# A nanobody against the helical face of a predicted ORF protein

The nanobody covered two helical stretches of its target, the product of a predicted open reading frame (ORF). This surface had a nonpolar middle, bordered by acidic and basic side chains. All structures and binding effects described here were inferred by computation, and none was measured.

Target sequence: MARYMREDLRNDLKGINEVAKERGKVTYLEAQGRNGYTGLDEYSSITNRCIRTIKCGTPKECLHAALEWAI

Starting nanobody: EVQLVESGGGVVQPGGSLRLSCAASGSGQISRMFAWYRQAPGKQRELVALIIFFASQESADSVKGRFTISRVNAKDTVYLQMNSLRPEDTALYYCYMQKMQMMLMTIYWGQGTLVTVSS

Predicted structure:
Amino acid sequence: MARYMREDLRNDLKGINEVAKERGKVTYLEAQGRNGYTGLDEYSSITNRCIRTIKCGTPKECLHAALEWAI
Amino acid sequence: EVQLVESGGGVVQPGGSLRLSCAASGSGQISRMFAWYRQAPGKQRELVALIIFFASQESADSVKGRFTISRVNAKDTVYLQMNSLRPEDTALYYCYMQKMQMMLMTIYWGQGTLVTVSS
Repeated sequence: MARYMREDLRNDLKGINEVAKERGKVTYLEAQGRNGYTGLDEYSSITNRCIRTIKCGTPKECLHAALEWAI
Repeated sequence: EVQLVESGGGVVQPGGSLRLSCAASGSGQISRMFAWYRQAPGKQRELVALIIFFASQESADSVKGRFTISRVNAKDTVYLQMNSLRPEDTALYYCYMQKMQMMLMTIYWGQGTLVTVSS
């Protein structure tokens, strides 16, 4: 894909969240639209409430942050 | 349908380098996510490095700066470059691939390639 969009990030987060779950995390990431950028938020798998924002930026910058979070 | 075959393991002295390869066969489309895991005797399997797409990658803190996962464009082949090897890196190294089709995720594991770091 020549350009990495927020929807591509959402799809890749499914795989990242699976790896995180295998590693025993009880949280997951979701991408949210903002005014002109993407927010990457961490949610509790127990409450489904947002705990914190991991990164704000382009979808690619958020992907990098998601990888660091999962590893 | 899809098979992952690792190669490149062997015996190396501390401080040495190895490059592991993983070839995915039987795929009609390029998979987006690969990883390397390792398991030392008596230990739990641990994630070592993860790559999504061709350039978005990260390595675990224990190997950061020493191990790099990479992928060749136009191939379902991934590498793990392992530098400055230490005895604690001794383990069976597994290739891991995720494939997502029609909302179904399938996980593929290789058979493993052994890396031994000793004098």

Residues are numbered sequentially along each chain, without an antibody numbering scheme. At the start, the binder's CDR1 and CDR3 lay along the target helix bearing Asp12, Gly15, Glu18 and Val19, while CDR2 reached across to target Leu63, Leu67 and the terminal Ile71. Each variant was made from the parent, meaning the best design up to that point.

## CDR2 and the target's C-terminal helix

Glu58Ala, in CDR2, was predicted to strengthen binding. The glutamate had rested against target Leu67 and Ile71, with its negative charge close to target Glu68. Alanine kept both nonpolar contacts, and binder Lys64 gained a salt bridge to Glu68. Relief of charge repulsion was the likely benefit, and this variant became the parent.

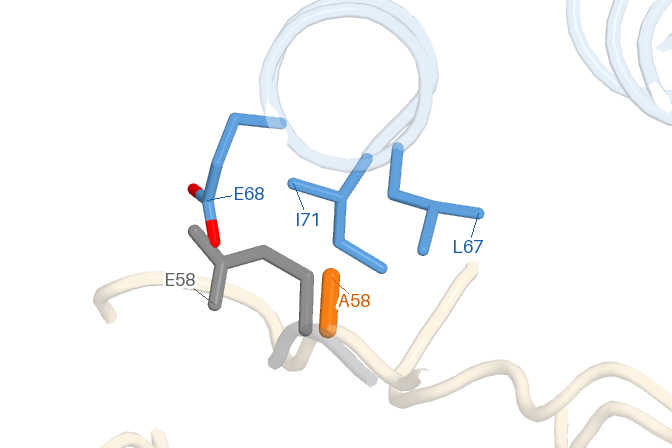
Glu58Ala, with the old side chain in gray, the new one in orange, and target Leu67, Glu68 and Ile71 in blue. Throughout, dashed lines are the polar contacts of just the one model drawn; only those that persist from model to model count as bonds in the text.

Ile52Leu/Phe54Asn/Gln57Ser, all in CDR2, scored above the parent and was carried forward. Leu52 met target Asp12, Leu63 and Leu67, as isoleucine had. Asn54 gave up the phenylalanine's contact with target Met1, and position 57 stayed peripheral. At target Glu22, binder Trp109 gained contact while binder Tyr96 lost its packing and hydrogen bond. These shifts did not clearly explain the gain.

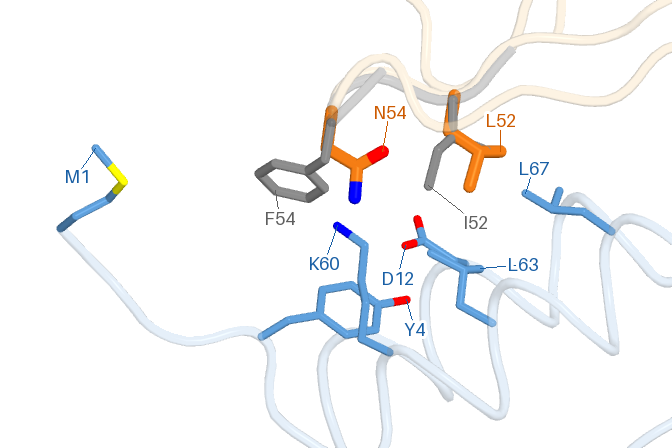
Ile52Leu and Phe54Asn near target Met1, Tyr4, Asp12, Leu63 and Leu67.

Leu50Asn/Leu52Ile/Tyr96Ser was expected to be a much weaker binder. In CDR2, Asn50 traded packing against target Ile71 for contact with Leu67 and a hydrogen bond to its backbone, while Ile52 exchanged target Leu63 for Ile16. In CDR3, Ser96 no longer reached target Val19. Loss of nonpolar cover was a plausible cause, though no swap was isolated.

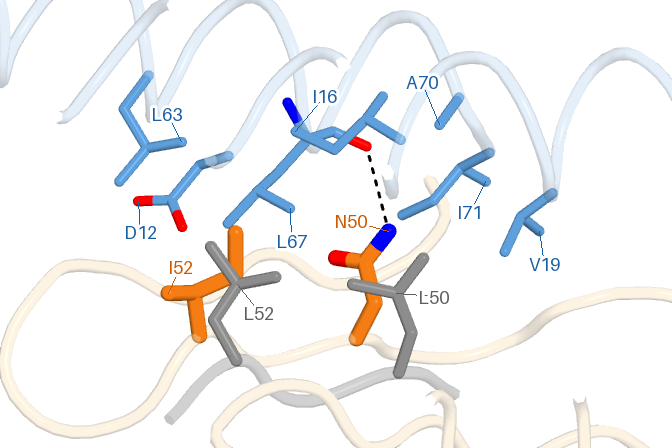
Leu52Ile and Leu50Asn among target Asp12, Ile16, Leu63, Leu67 and Ile71.

Ser59Tyr scored level with the parent, which was retained. Both side chains only grazed target Ile71, so the added ring apparently found little to cover at this edge of CDR2.

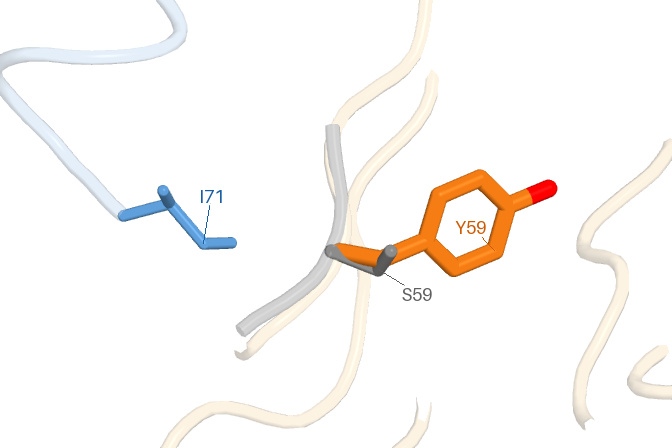
Ser59Tyr beside target Ile71.

## The three loops across both helices

The predicted effect of Arg32Ser/Leu52Ala/Ser57Thr was neutral, and the parent stayed. In CDR1, Ser32 lost the salt bridge to target Asp12 and the hydrogen bond to the backbone of target Asn11. Ala52 made no lasting contact, and Thr57 remained marginal. New packing elsewhere, including binder Leu50 against target Val19 and binder Ser56 against target Leu63, may have compensated.

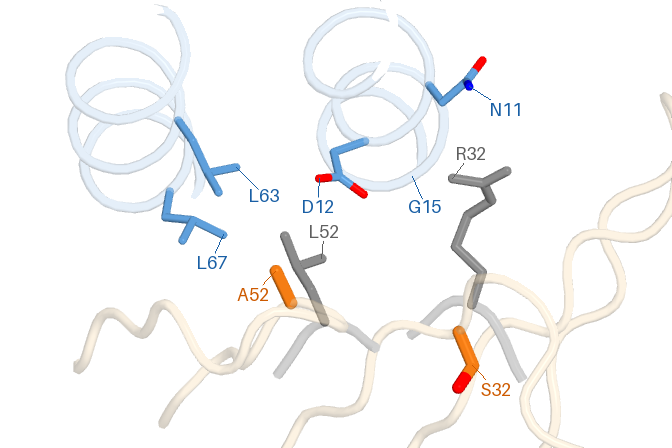
Leu52Ala and Arg32Ser with target Asn11, Asp12, Leu63 and Leu67.

Tyr96Phe, in CDR3, was predicted to weaken binding greatly. The ring still lay on target Val19, but other contacts lapsed, including binder Leu50 with target Ile71 and binder Lys64 with target Glu68. Only a hydroxyl had been removed. It had bonded to target Glu22 in some models, though not in this parent's, so a polar role there was only a tentative explanation.

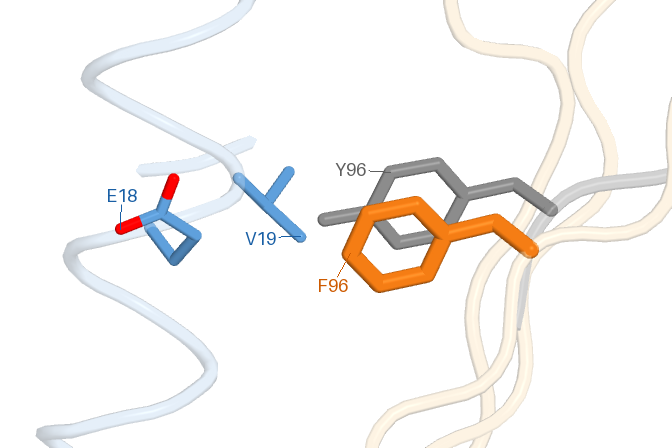
Tyr96Phe next to target Glu18 and Val19.

Ser56Arg/Ser57Thr/Ile107Val scored far below the parent. In CDR2, Arg56 gained packing against target Leu63, and Thr57 still only brushed target Leu67. In CDR3, the shorter Val107 largely withdrew from target Glu18. That withdrawal, or a bulky positive side chain near target Lys60, could have been responsible.

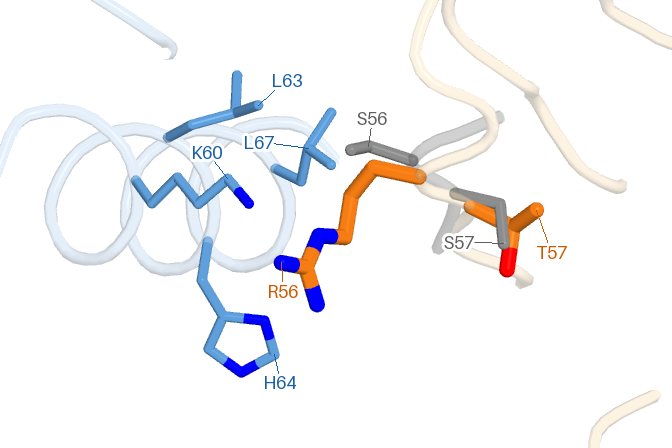
Ser56Arg and Ser57Thr facing target Lys60, Leu63, His64 and Leu67.

Arg32Ser/Ser56Ile/Met105Ile was computed to make little difference and was not kept. Ser32 again gave up the salt bridge to target Asp12, while Ile56 gained contact with target Leu63. In CDR3, Ile105 held target Lys14 but lost Glu18. The gains and losses may have cancelled, or each may have been small.

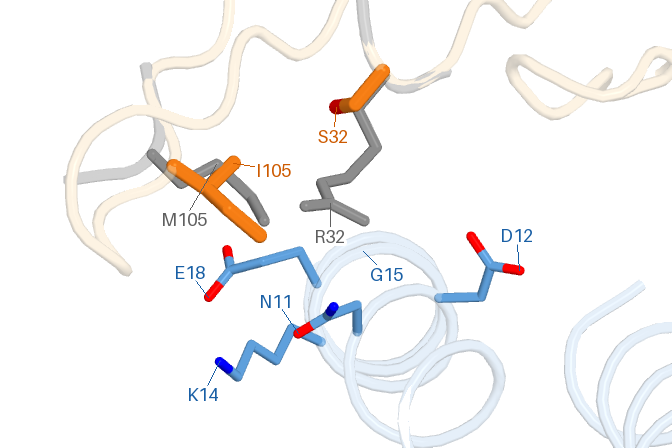
Met105Ile and Arg32Ser along target Asn11, Asp12, Lys14 and Glu18.

Leu50Ile/Ala58Asp/Gln98Phe was computed to be unfavorable. Ile50 shifted from target Ile71 to Leu67. Asp58 lost target Leu67 and put an acid back near target Glu68, whose salt bridge with binder Lys64 disappeared. In CDR3, Phe98 spread over target Lys14, Gly15 and Glu18 but could not replace glutamine's hydrogen bond to the Gly15 backbone. Both the charge and the missing bond were plausible costs.

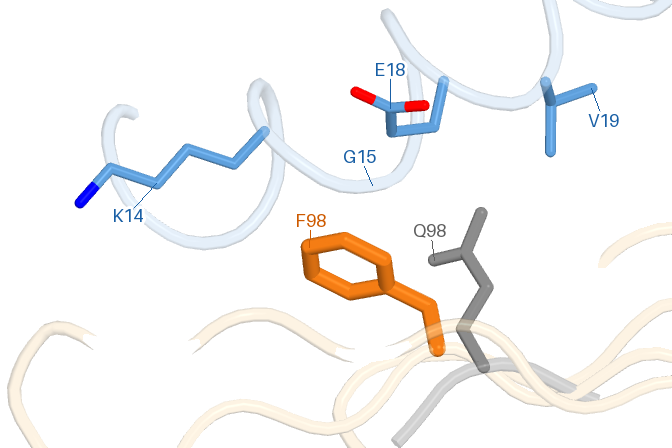
Gln98Phe over target Lys14, Gly15, Glu18 and Val19.

Ala58Phe/Ser59Ile/Tyr96Phe had a strongly negative predicted effect. The nanobody could not be placed reliably on the target, so its new contacts were unknown. Tyr96Phe had already been costly alone, which left open whether a large ring could replace alanine against target Leu67 and Ile71.

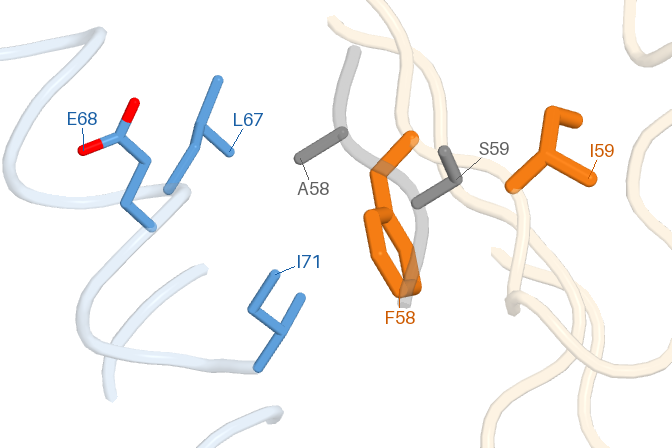
Ala58Phe and Ser59Ile with target Leu67, Glu68 and Ile71.

Arg32Tyr/Leu52Met/Tyr96Phe was expected to be a far weaker binder. Tyr32 replaced the salt bridge to target Asp12 with packing and a hydrogen bond, Met52 touched target Asp12, Ile16 and Leu67, and Phe96 stayed on target Val19. These contacts did not explain the drop, but it matched the other variants lacking the Tyr96 hydroxyl.

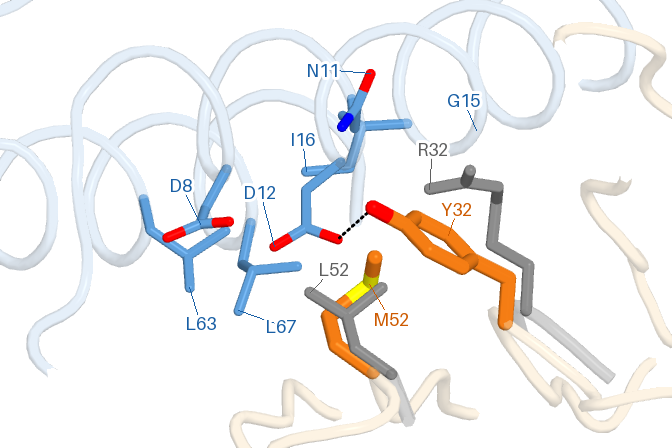
Leu52Met and Arg32Tyr near target Asn11, Asp12, Ile16, Leu63 and Leu67.

Arg32Ala/Ala58Arg/Gln98Asn scored about the same as the parent and was set aside. Ala32 lost its hold on target Asn11 and Asp12, while Asn98 preserved the hydrogen bond to the backbone of target Gly15. Arg58 kept alanine's packing and added a hydrogen bond to target His64 and a salt bridge to target Glu68. Binder Lys64 lost its own bridge to Glu68, so one ion pair may simply have replaced another.

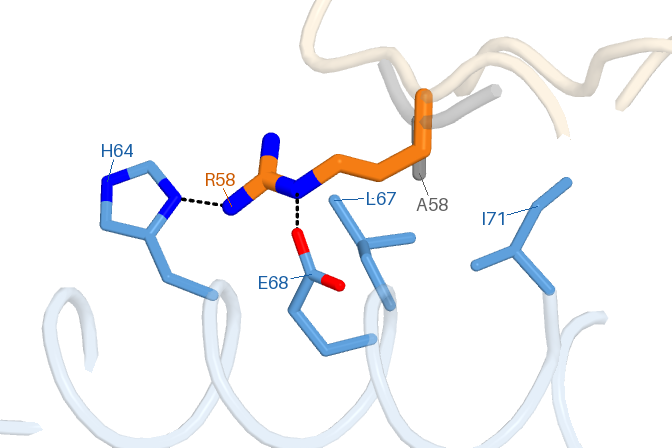
Ala58Arg beside target His64, Leu67, Glu68 and Ile71.

## Around the target's N-terminal helix

Met33Leu/Asn54Ile/Met105Ile was predicted to strengthen binding and became the parent. In CDR1, Leu33 covered target Gly15 and Val19 but released Ile16, which binder Leu52 picked up. Ile54 settled against target Tyr4, a loop residue that asparagine had only skimmed, and Ile105 kept target Lys14 and Glu18. Better nonpolar fit was a reasonable inference, although no swap could take the credit alone.

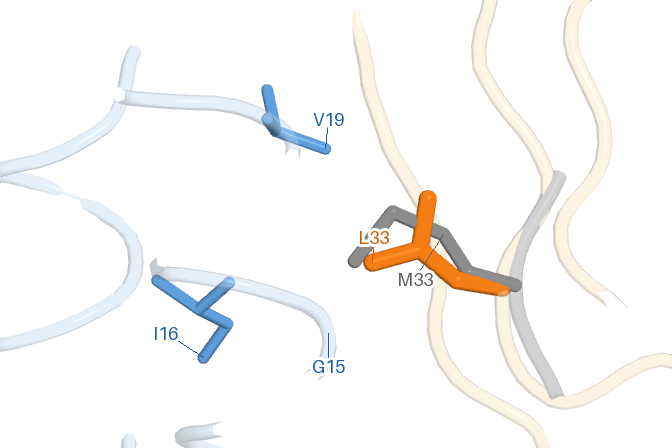
Met33Leu against target Gly15, Ile16 and Val19.

Arg32Gln left predicted binding essentially unchanged, and arginine was retained. Glutamine lost the salt bridge to target Asp12 and scarcely reached target Gly15. This single swap suggested that the bridge contributed little, as often happens when water competes for charges at an interface's rim.

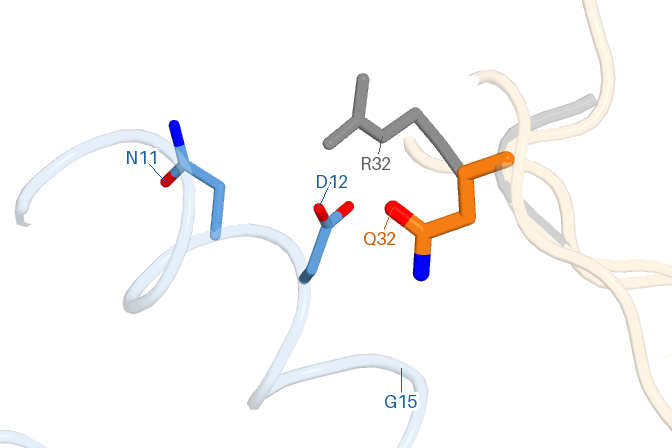
Arg32Gln near target Asn11, Asp12 and Gly15.

Leu52Glu scored far below the parent, and no dependable binding geometry emerged. Leucine had spanned both helices, touching target Asp12, Ile16, Leu63 and Leu67. Glutamate would have put a negative charge among nonpolar side chains and beside an acid. Since alanine had been tolerated here in an earlier combination, the charge was a likelier cause than lost packing.

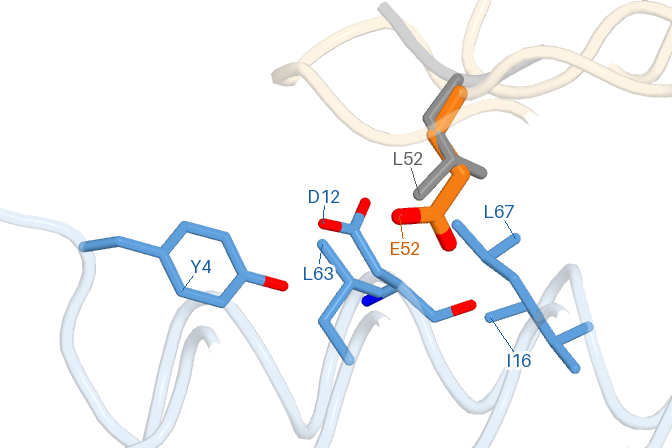
Leu52Glu laid onto the parent's pose, with target Tyr4, Asp12, Ile16, Leu63 and Leu67.

Ser59Trp/Met100His/Ile107His was computed to be strongly unfavorable. Trp59 made only glancing contact with target Ile71. In CDR3, His100 lost most of methionine's contact with target Lys14, while His107 stayed against target Glu18 and added a hydrogen bond. Aliphatic side chains may better suit the carbon stems of these charged residues, but the three effects could not be separated.

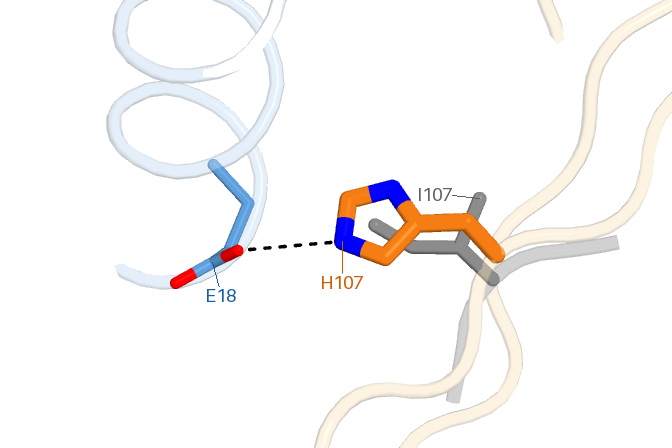
Ile107His beside target Glu18.

## The interface as a whole

The best design was the Met33Leu/Asn54Ile/Met105Ile variant, which scored far above the start and had a confidently predicted interface. Relative to the starting nanobody, it carried Met33Leu/Ile52Leu/Phe54Ile/Gln57Ser/Glu58Ala/Met105Ile.

Final nanobody: EVQLVESGGGVVQPGGSLRLSCAASGSGQISRLFAWYRQAPGKQRELVALILFIASSASADSVKGRFTISRVNAKDTVYLQMNSLRPEDTALYYCYMQKMQMMLITIYWGQGTLVTVSS

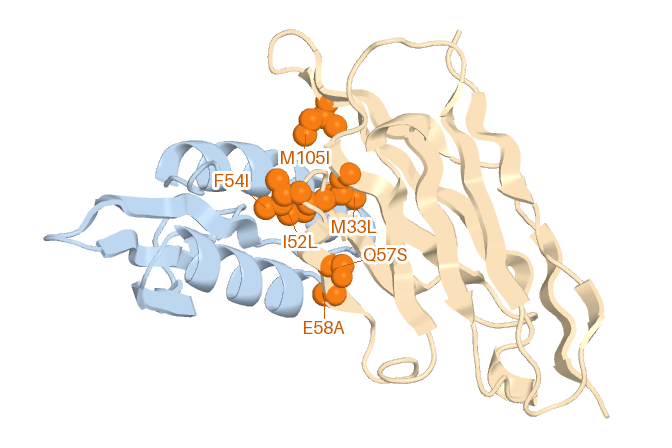
The final complex, with the target in pale blue, the binder in pale orange and side chains that differ from the start as orange spheres.

The predictions favored nonpolar cover across both helices. Binder Leu33, Leu50, Leu52 and Ala58 covered target Gly15, Ile16, Val19, Leu63, Leu67 and Ile71, and binder Ile54 reached target Tyr4. Binder Met100, Ile105 and Ile107 lay along target Lys14 and Glu18. In the framework, Tyr37, Leu47 and Trp109 added packing, while Arg45 and Lys64 paired with target Glu22 and Glu68, respectively.

The clearest predicted preferences in the binder were tyrosine at 96, hydroxyl included, and a non-acidic residue such as alanine at 58. Less direct evidence favored an amide at 98 to bond with the target backbone. Position 32 tolerated losing its charge, and extra bulk at 59 brought no gain. The main things to avoid were acids at 52 or 58 and replacement of Tyr96. Combined swaps also cautioned against a polar residue at 50, arginine at 56, and shorter or more polar side chains at 100 and 107.